The surface this binder covers is a stretch of beta strands and a neighbouring loop on the head-tail adaptor from Sphingomonas, where charged side chains lie among small hydrophobic ones. The binder is a nanobody of 126 residues, numbered sequentially along the chain rather than by an antibody scheme.

The target sequence: MSGGLAGTLRERVTVLRQGAERDALGGAAGDWVEVARVWAAPRPERSVASKDGAVRGALRWTVALRPCPVAVGDRLARGDGLLAVTAVERDPATPDRILVHAEEVA

The starting nanobody: QVQLQESGGGLVQAGGSLRLSCAASERTLSSFVVGWFRQGPGKEREFAAAITAIDSYTYYADSVKGRFTISRDNDKNTVYLQMNSLKPDDTAVYYCAAREKYVGGDDYEESDFDYWGQGTQVTVSS

Here is the predicted structure of the unmutated complex.
Amino acid sequence: MSGGLAGTLRERVTVLRQGAERDALGGAAGDWVEVARVWAAPRPERSVASKDGAVRGALRWTVALRPCPVAVGDRLARGDGLLAVTAVERDPATPDRILVHAEEVA
Amino acid sequence: QVQLQESGGGLVQAGGSLRLSCAASERTLSSFVVGWFRQGPGKEREFAAAITAIDSYTYYADSVKGRFTISRDNDKNTVYLQMNSLKPDDTAVYYCAAREKYVGGDDYEESDFDYWGQGTQVTVSS
């Protein structure tokens, strides 16, 4: 990975959270609402989990964000798509940013 | 549909303060991004401040940062704009606007908002 923009939060992303409403079957039905817009540095993950070396499934991302109330289950919206948050890392050694793991929403 | 009604405008001397209110009816504002836009004499309407759903974050135009404070009272279904240290350049019609659906982009643009109040005049004399 080239150095260039590493550590630079140059893209604005929007954190979306689905409301708690349920449909008649108990499934999630709430609207997605804007919780925050923060500077970020999304990076695609190119690690392949398959033993045959082929890339399978949804593309995964690591996103550095300014501190915000992002949580697992939220979505990050960016100019070309949506990322579903799967993990949030809050490292005390870097309190000025958070790392978020996410997958593209197909 | 949500209906928005601004209040609190008026005439104030430079250095003074005003508090604008944006009361909503028909629907709660708790799931909306609510913004204040303003249009000065002979100018295009411009963004001033916004507050995201669930009172998570506030955003300000550079021209008002540190002087204006946006806040939300969900019990009263009302959003406020506290304007301090007012300057003649703050003279404008102030509009409350709301949107619920996510809209892309880096900035809060007036075209992104679906519901608008009628506006309230703020005049700052020197």

Every structure and binding effect here is a model's prediction, and none is an experimental finding. Each trial mutates the best design so far and is compared with it.

How would A53P, in CDR2, change the binder's engagement with the target? The starting design has no reliable placement, so the alanine has no known partners. Predicted engagement stays about the same. The variant cannot be placed either, and the alanine remains.

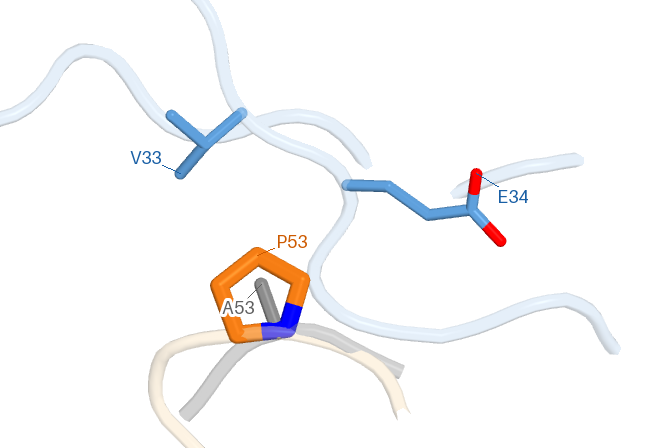
A53P near target V33 and E34, with the old side chain gray, the new one orange and target residues blue, as in all close-ups. Throughout, dashed lines are the polar contacts of just the one model drawn; the text counts only contacts that most of the models share.

Is G105N+D106Y+Y108I a neutral change as far as binding goes? These CDR3 residues have no established contacts. No, it is predicted to be detrimental. With no dependable complex to inspect, the loss goes unexplained, and we keep the starting design.

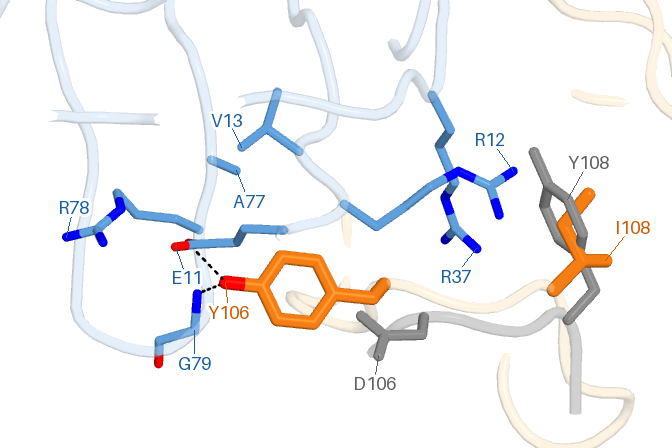
D106Y and Y108I, with target residues including R12, R37 and A77.

If we swap in Y108E alone, replacing a tyrosine whose partners are unknown, does the binder hold on any differently? Yes, its predicted hold weakens. The docking is still too uncertain to say why, and the variant is set aside.

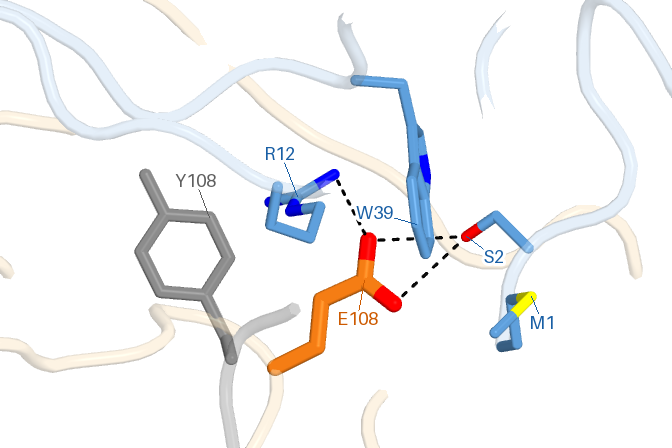
Y108E, with the old binder laid onto the new pose, and target M1, S2, R12 and W39.

Is binding worse or better with S31T+Y108E? Neither S31, in CDR1, nor Y108 has a known contact. Better, the prediction says, and both mutations are carried forward. A credible complex now appears: binder T31 grazes target V33, while E108 forms a salt bridge with target R37, despite lying near the like-charged E34. Since Y108E alone fared worse, S31T makes the difference in this pairing, though its faint contact hardly explains how.

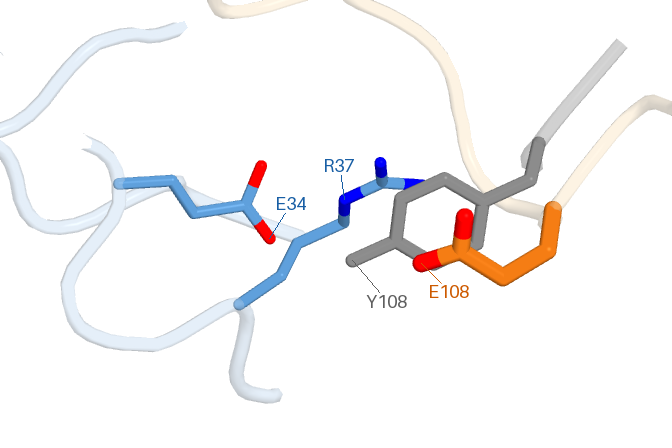
Y108E beside target E34 and R37.

What does T52Y do to binding? This CDR2 threonine rests against target E34 and V35 and hydrogen-bonds to the V35 backbone. The mutation greatly strengthens predicted binding and is kept. Tyrosine gives up that hydrogen bond but lies along target E34, V35, A36 and R37, so the gain probably comes from a broad ring covering more of the strand. Binder A53 now meets target V33 and makes a backbone-to-backbone hydrogen bond with E34, while binder Y59 leaves target E34 and R37 to hydrogen-bond with R12.

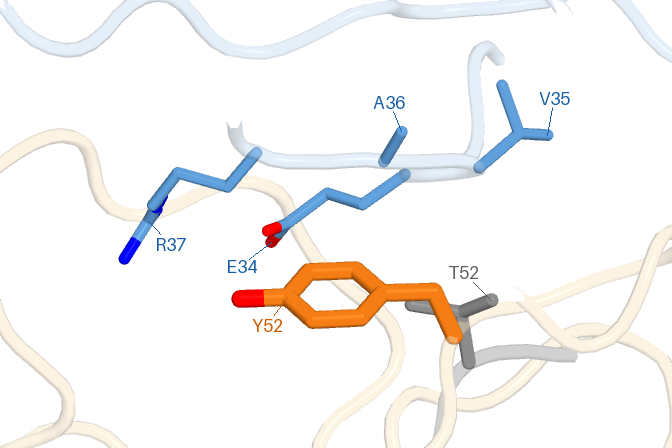
T52Y alongside target E34, V35, A36 and R37.

Does the Y102D variant retain less affinity than the best design so far? This CDR3 tyrosine sits against target T14, L16, E34 and A77. Yes, far less is predicted, so the tyrosine stays. The variant cannot be docked reliably. Aspartate presumably leaves a largely nonpolar patch uncovered while bringing negative charge toward E34.

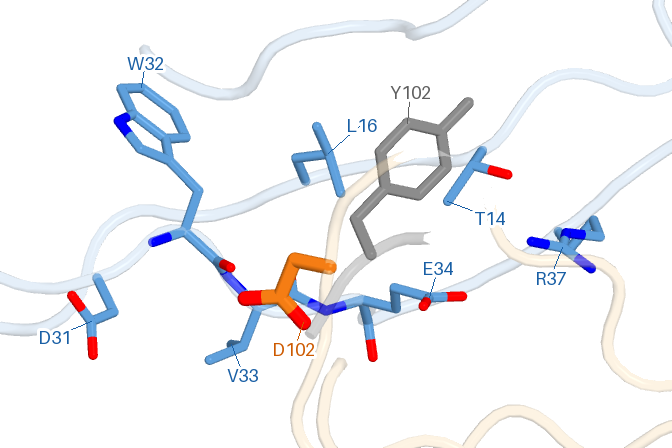
Y102D laid onto the earlier design's pose, near target T14, L16, E34 and R37.

How would V33T+Y59Q change engagement? The binder's own V33, in CDR1, touches target E34, and Y59 leans on and hydrogen-bonds to target R12. Predicted engagement weakens, and neither mutation is taken up. T33 hydrogen-bonds to E34, and Q59 keeps the bond to R12 but loses the packing. Either mutation could be responsible, but an extra hydrogen bond evidently does not guarantee a gain.

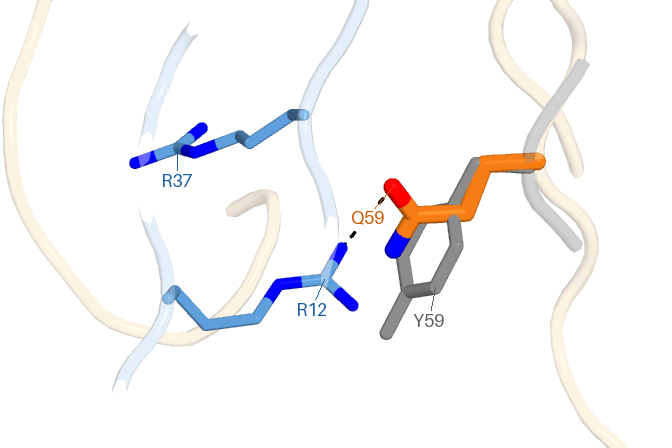
Y59Q with target R12 and R37.

Is Y52F+A53I+G105R a neutral change? Y52 covers target E34 through R37, A53 meets target V33 and the E34 backbone, and G105 just brushes R37. No, it is predicted to be severely detrimental, and we discard it. No trustworthy placement survives. The missing hydroxyl, crowding by isoleucine or a new arginine near target R37 could each contribute, and we cannot separate them.

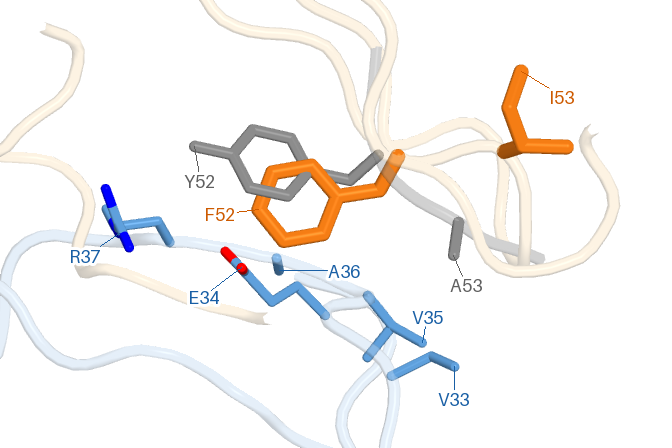
Y52F and A53I laid onto the earlier design's pose, along target V33 through R37.

If we swap in F32H+Y59Q, does the binder hold on any differently? F32, in CDR1, has no steady partner, and Y59 rests on and hydrogen-bonds to target R12. Not really; the predicted hold is much as before, so the design stands. H32 also finds no lasting contact, and Q59 preserves the hydrogen bond. The ring at 59 looks dispensable, which shifts suspicion for the earlier loss toward V33T.

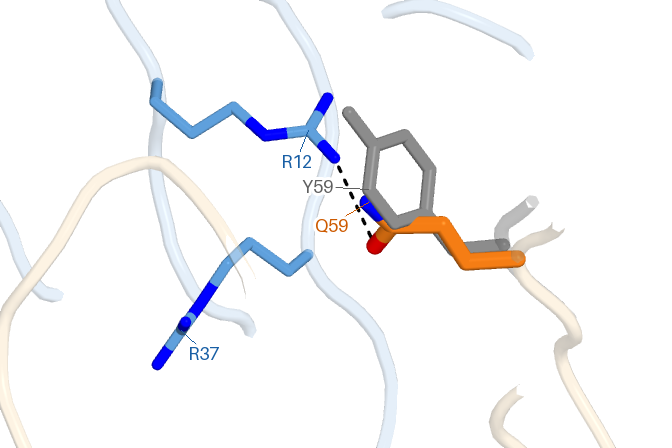
Y59Q near target R12 and R37.

Is binding worse or better with D55E+Y59Q+E110P? D55, in CDR2, forms a salt bridge with target R17 and touches P69; Y59 engages R12; and E110, in CDR3, makes no steady contact. Predicted binding is better, and all three mutations are carried forward. E55 keeps the same partners, Q59 keeps the hydrogen bond, and P110 stays clear of the target. Glutamate may reach R17 more comfortably, or proline may stiffen the loop, but the contacts single out neither.

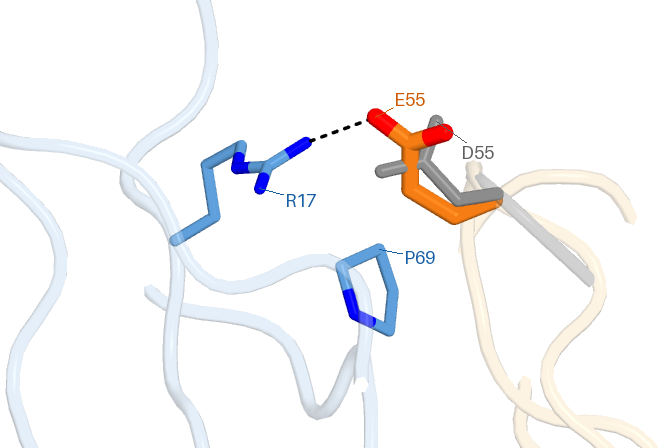
D55E with target R17 and P69.

What does I54Y+G105D do to binding? I54, in CDR2, nestles against target R17, V33 and V35, while G105 lightly touches R12 and R37. It sharply weakens predicted binding and is dropped. Y54 loses R17, and D105 only skims R37. Despite some new contacts elsewhere, binder Q59 loses its hydrogen bond to R12, and the backbone of binder V103 loses its bonds to E34 and R37. Either larger side chain may be pushing the loops out of position.

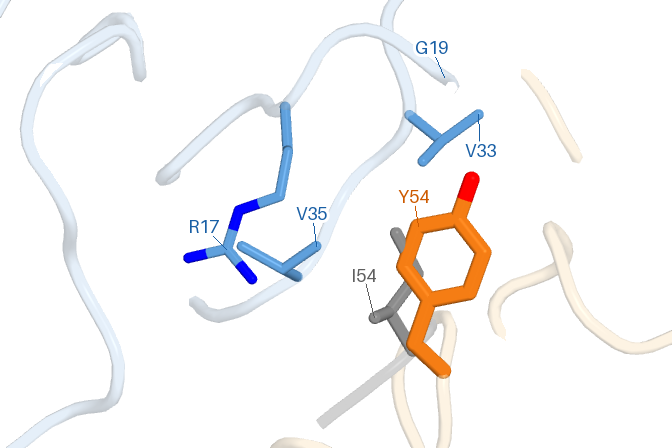
I54Y among target R17, G19, V33 and V35.

Does Y52T+D106E+E108F retain less affinity than the best design so far? Y52 spans target E34 through R37, D106 lies against R12 and hydrogen-bonds to it through its backbone, and E108 pairs with R37. Yes, it is predicted to retain much less, and we pass it over. T52 reaches only E34 and V35, E106 keeps R12 and adds target W39, and F108 merely grazes E34. Reduced strand coverage and the lost salt bridge are both plausible costs.

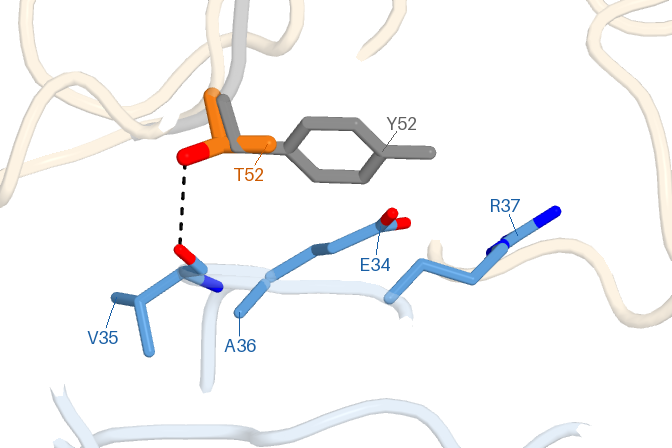
Y52T beside target E34, V35, A36 and R37.

How would Y102M+D106S+D107E change engagement? Y102 covers target T14, L16, E34 and A77, D106 holds R12, and D107 is only just in touch with R37. Predicted engagement falls steeply, so none is kept. M102 leaves the tyrosine's patch for R37, S106 retains only the backbone bond to R12, and E107 remains marginal. Given the result with Y102D, the vacated patch is the leading suspect, though it is not isolated here.

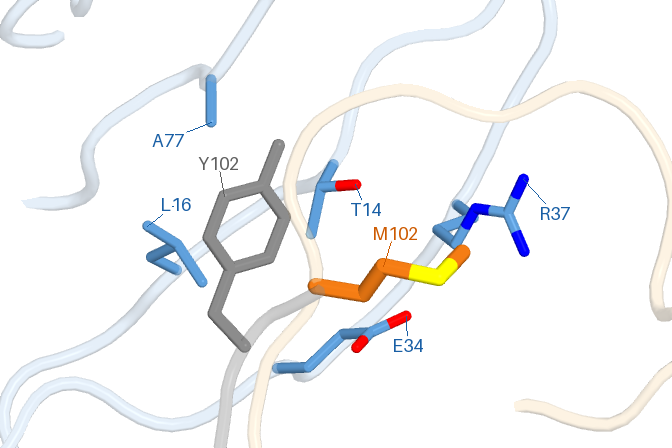
Y102M with target T14, L16, E34, R37 and A77.

Is Y52A, which trims the side chain lying along target E34 through R37, a neutral change? No, it is strongly detrimental in the prediction, and the tyrosine remains. Alanine touches only V35, and binder V103 loses its backbone bond to E34. The ring seems both to cover the strand and to help seat CDR3.

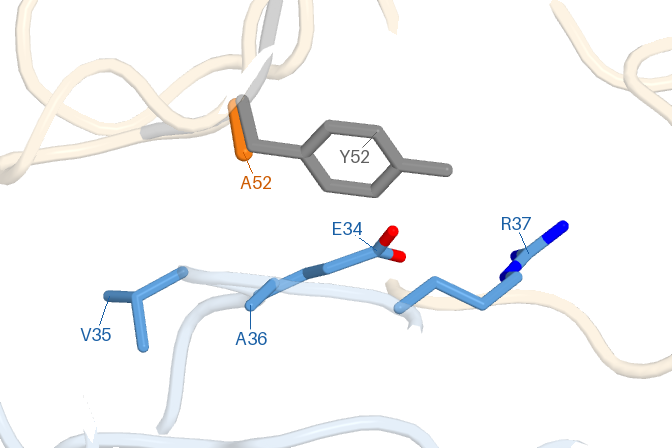
Y52A next to target E34, V35, A36 and R37.

If we swap in Y52T by itself, replacing that same ring with the original threonine, does the binder hold on any differently? Yes, it loses much of its predicted hold, so we keep Y52. Threonine regains its hydrogen bond to the target V35 backbone but misses A36 and R37. Binder A53 loses its contacts with the strand, and binder Y102 slips off E34. One hydrogen bond apparently cannot replace the ring's coverage, and this mutation could account for the earlier triple mutant's decline.

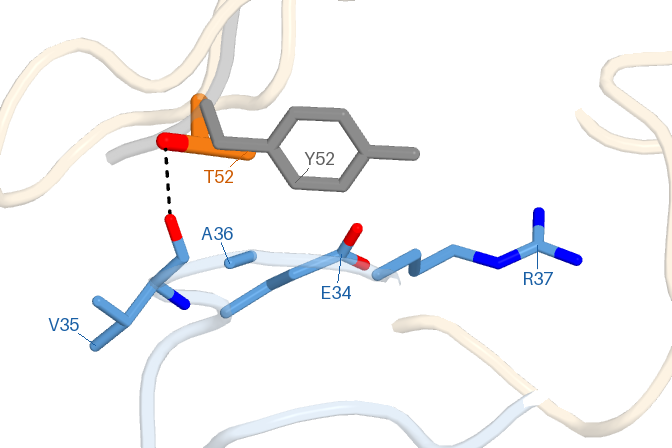
Y52T along target E34, V35, A36 and R37.

Is binding worse or better with D107H, at a residue that scarcely reaches target R37? Neither; predicted binding is essentially unchanged, and D107 stays. Histidine makes the same glancing contact, which suggests that the negative charge contributes little at this edge of the interface.

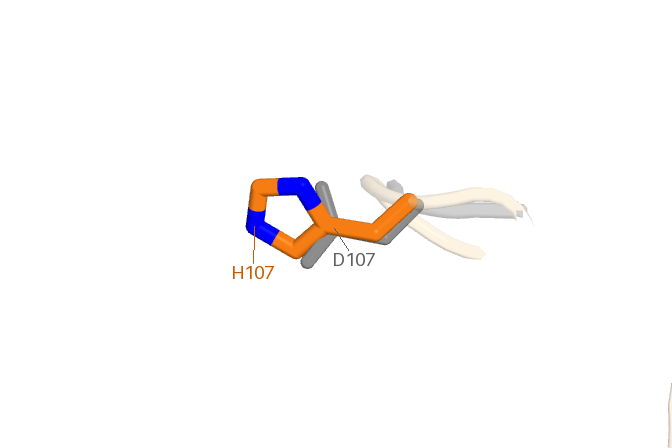
D107H, with no target residue close enough to be drawn.

What does Y52K+Y57E do to binding? Y52 lies on the strand, and Y57, also in CDR2, rests against target A36, V38, C68 and P69. It drastically weakens predicted binding and is not adopted. The model can no longer settle on a complex. Flexible charged side chains are probably poor substitutes for rings on these mostly nonpolar surfaces, though we cannot assign Y57E its own share.

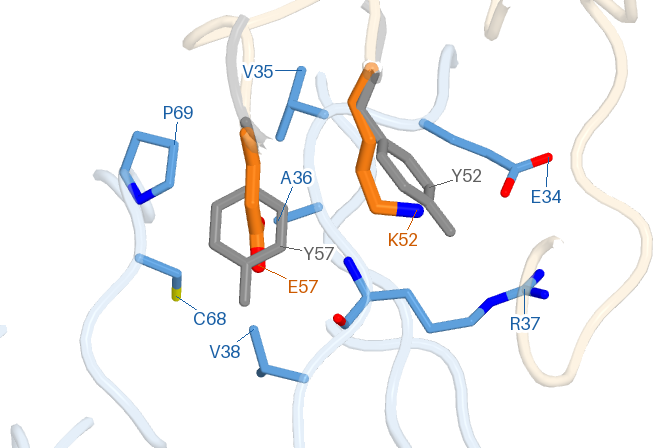
Y52K and Y57E laid onto the earlier design's pose, with target E34 through V38, C68 and P69.

Does Y52L+R99N retain less affinity than the best design so far? Y52 covers target E34 through R37, and R99, in CDR3, forms a salt bridge with E34 while sitting near the like-charged R37. Yes, far less is expected, and the design stands. The docking again becomes uncertain. Leucine is hydrophobic but lacks the flat ring, and asparagine cannot make the salt bridge; either may matter.

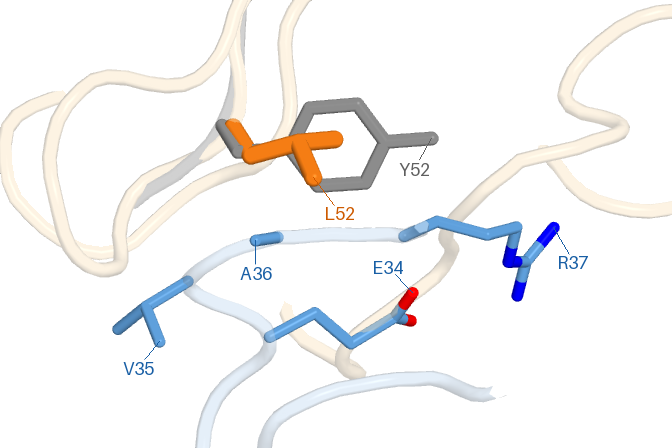
Y52L laid onto the earlier design's pose, beside target E34, V35, A36 and R37.

How would V103S change engagement? This CDR3 valine hydrogen-bonds to target E34 and R37 through its backbone. Predicted engagement is left about the same, and the valine remains. Serine makes the same bonds, probably because they ask little of the side chain.

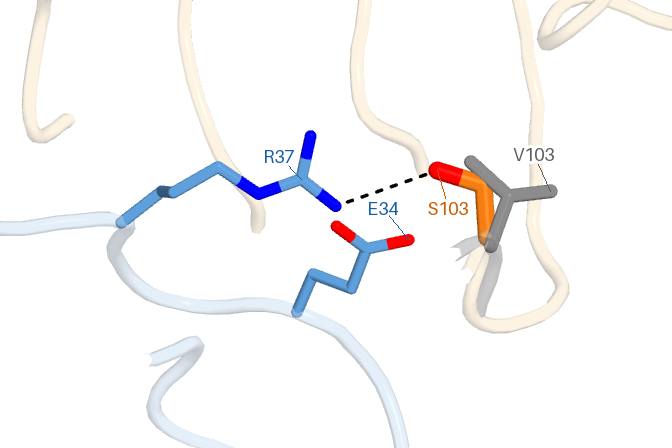
V103S with target E34 and R37.

The best design overall is therefore S31T+T52Y+D55E+Y59Q+Y108E+E110P. It has a confidently modelled interface and is predicted to bind far better than the start.

Its sequence: QVQLQESGGGLVQAGGSLRLSCAASERTLSTFVVGWFRQGPGKEREFAAAIYAIESYTQYADSVKGRFTISRDNDKNTVYLQMNSLKPDDTAVYYCAAREKYVGGDDEEPSDFDYWGQGTQVTVSS

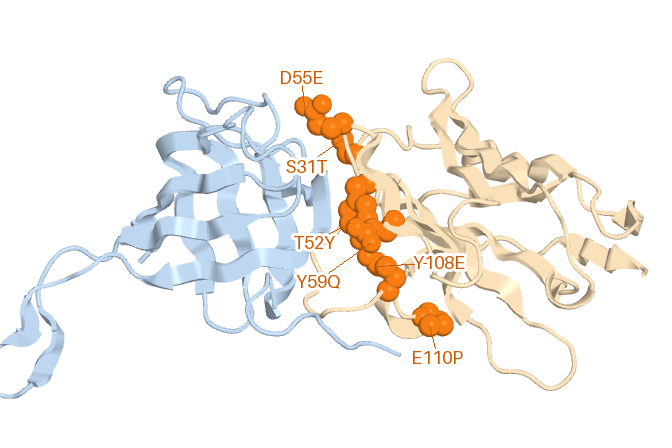
The whole final complex, with the target pale blue, the binder pale orange and side chains that differ from the start as orange spheres.

So what does this target want from a binder? Above all, the predictions favor two tyrosines: one at binder position 52, along target E34 through R37, and one at 102, over target T14, L16, E34 and A77. Around them, they favor keeping small A53 against the strand, branched I54 on target V33 and V35, binder V33 beside target E34, and aromatic Y57 on the patch around target P69, although these have not been shown to matter individually.

The favored design also matches the target's charges, with binder E55 at R17, E108 at R37 and R99 at E34. Target R12 takes hydrogen bonds from binder Q59 and the D106 backbone, while the backbone at 103 holds target E34 and R37. Positions 103 and 107, and apparently 32 and 59, tolerate the substitutions tried. The predictions argue against shrinking or charging either key tyrosine and, more tentatively, against adding bulk at 53, 54 or 105 or giving up the salt bridges.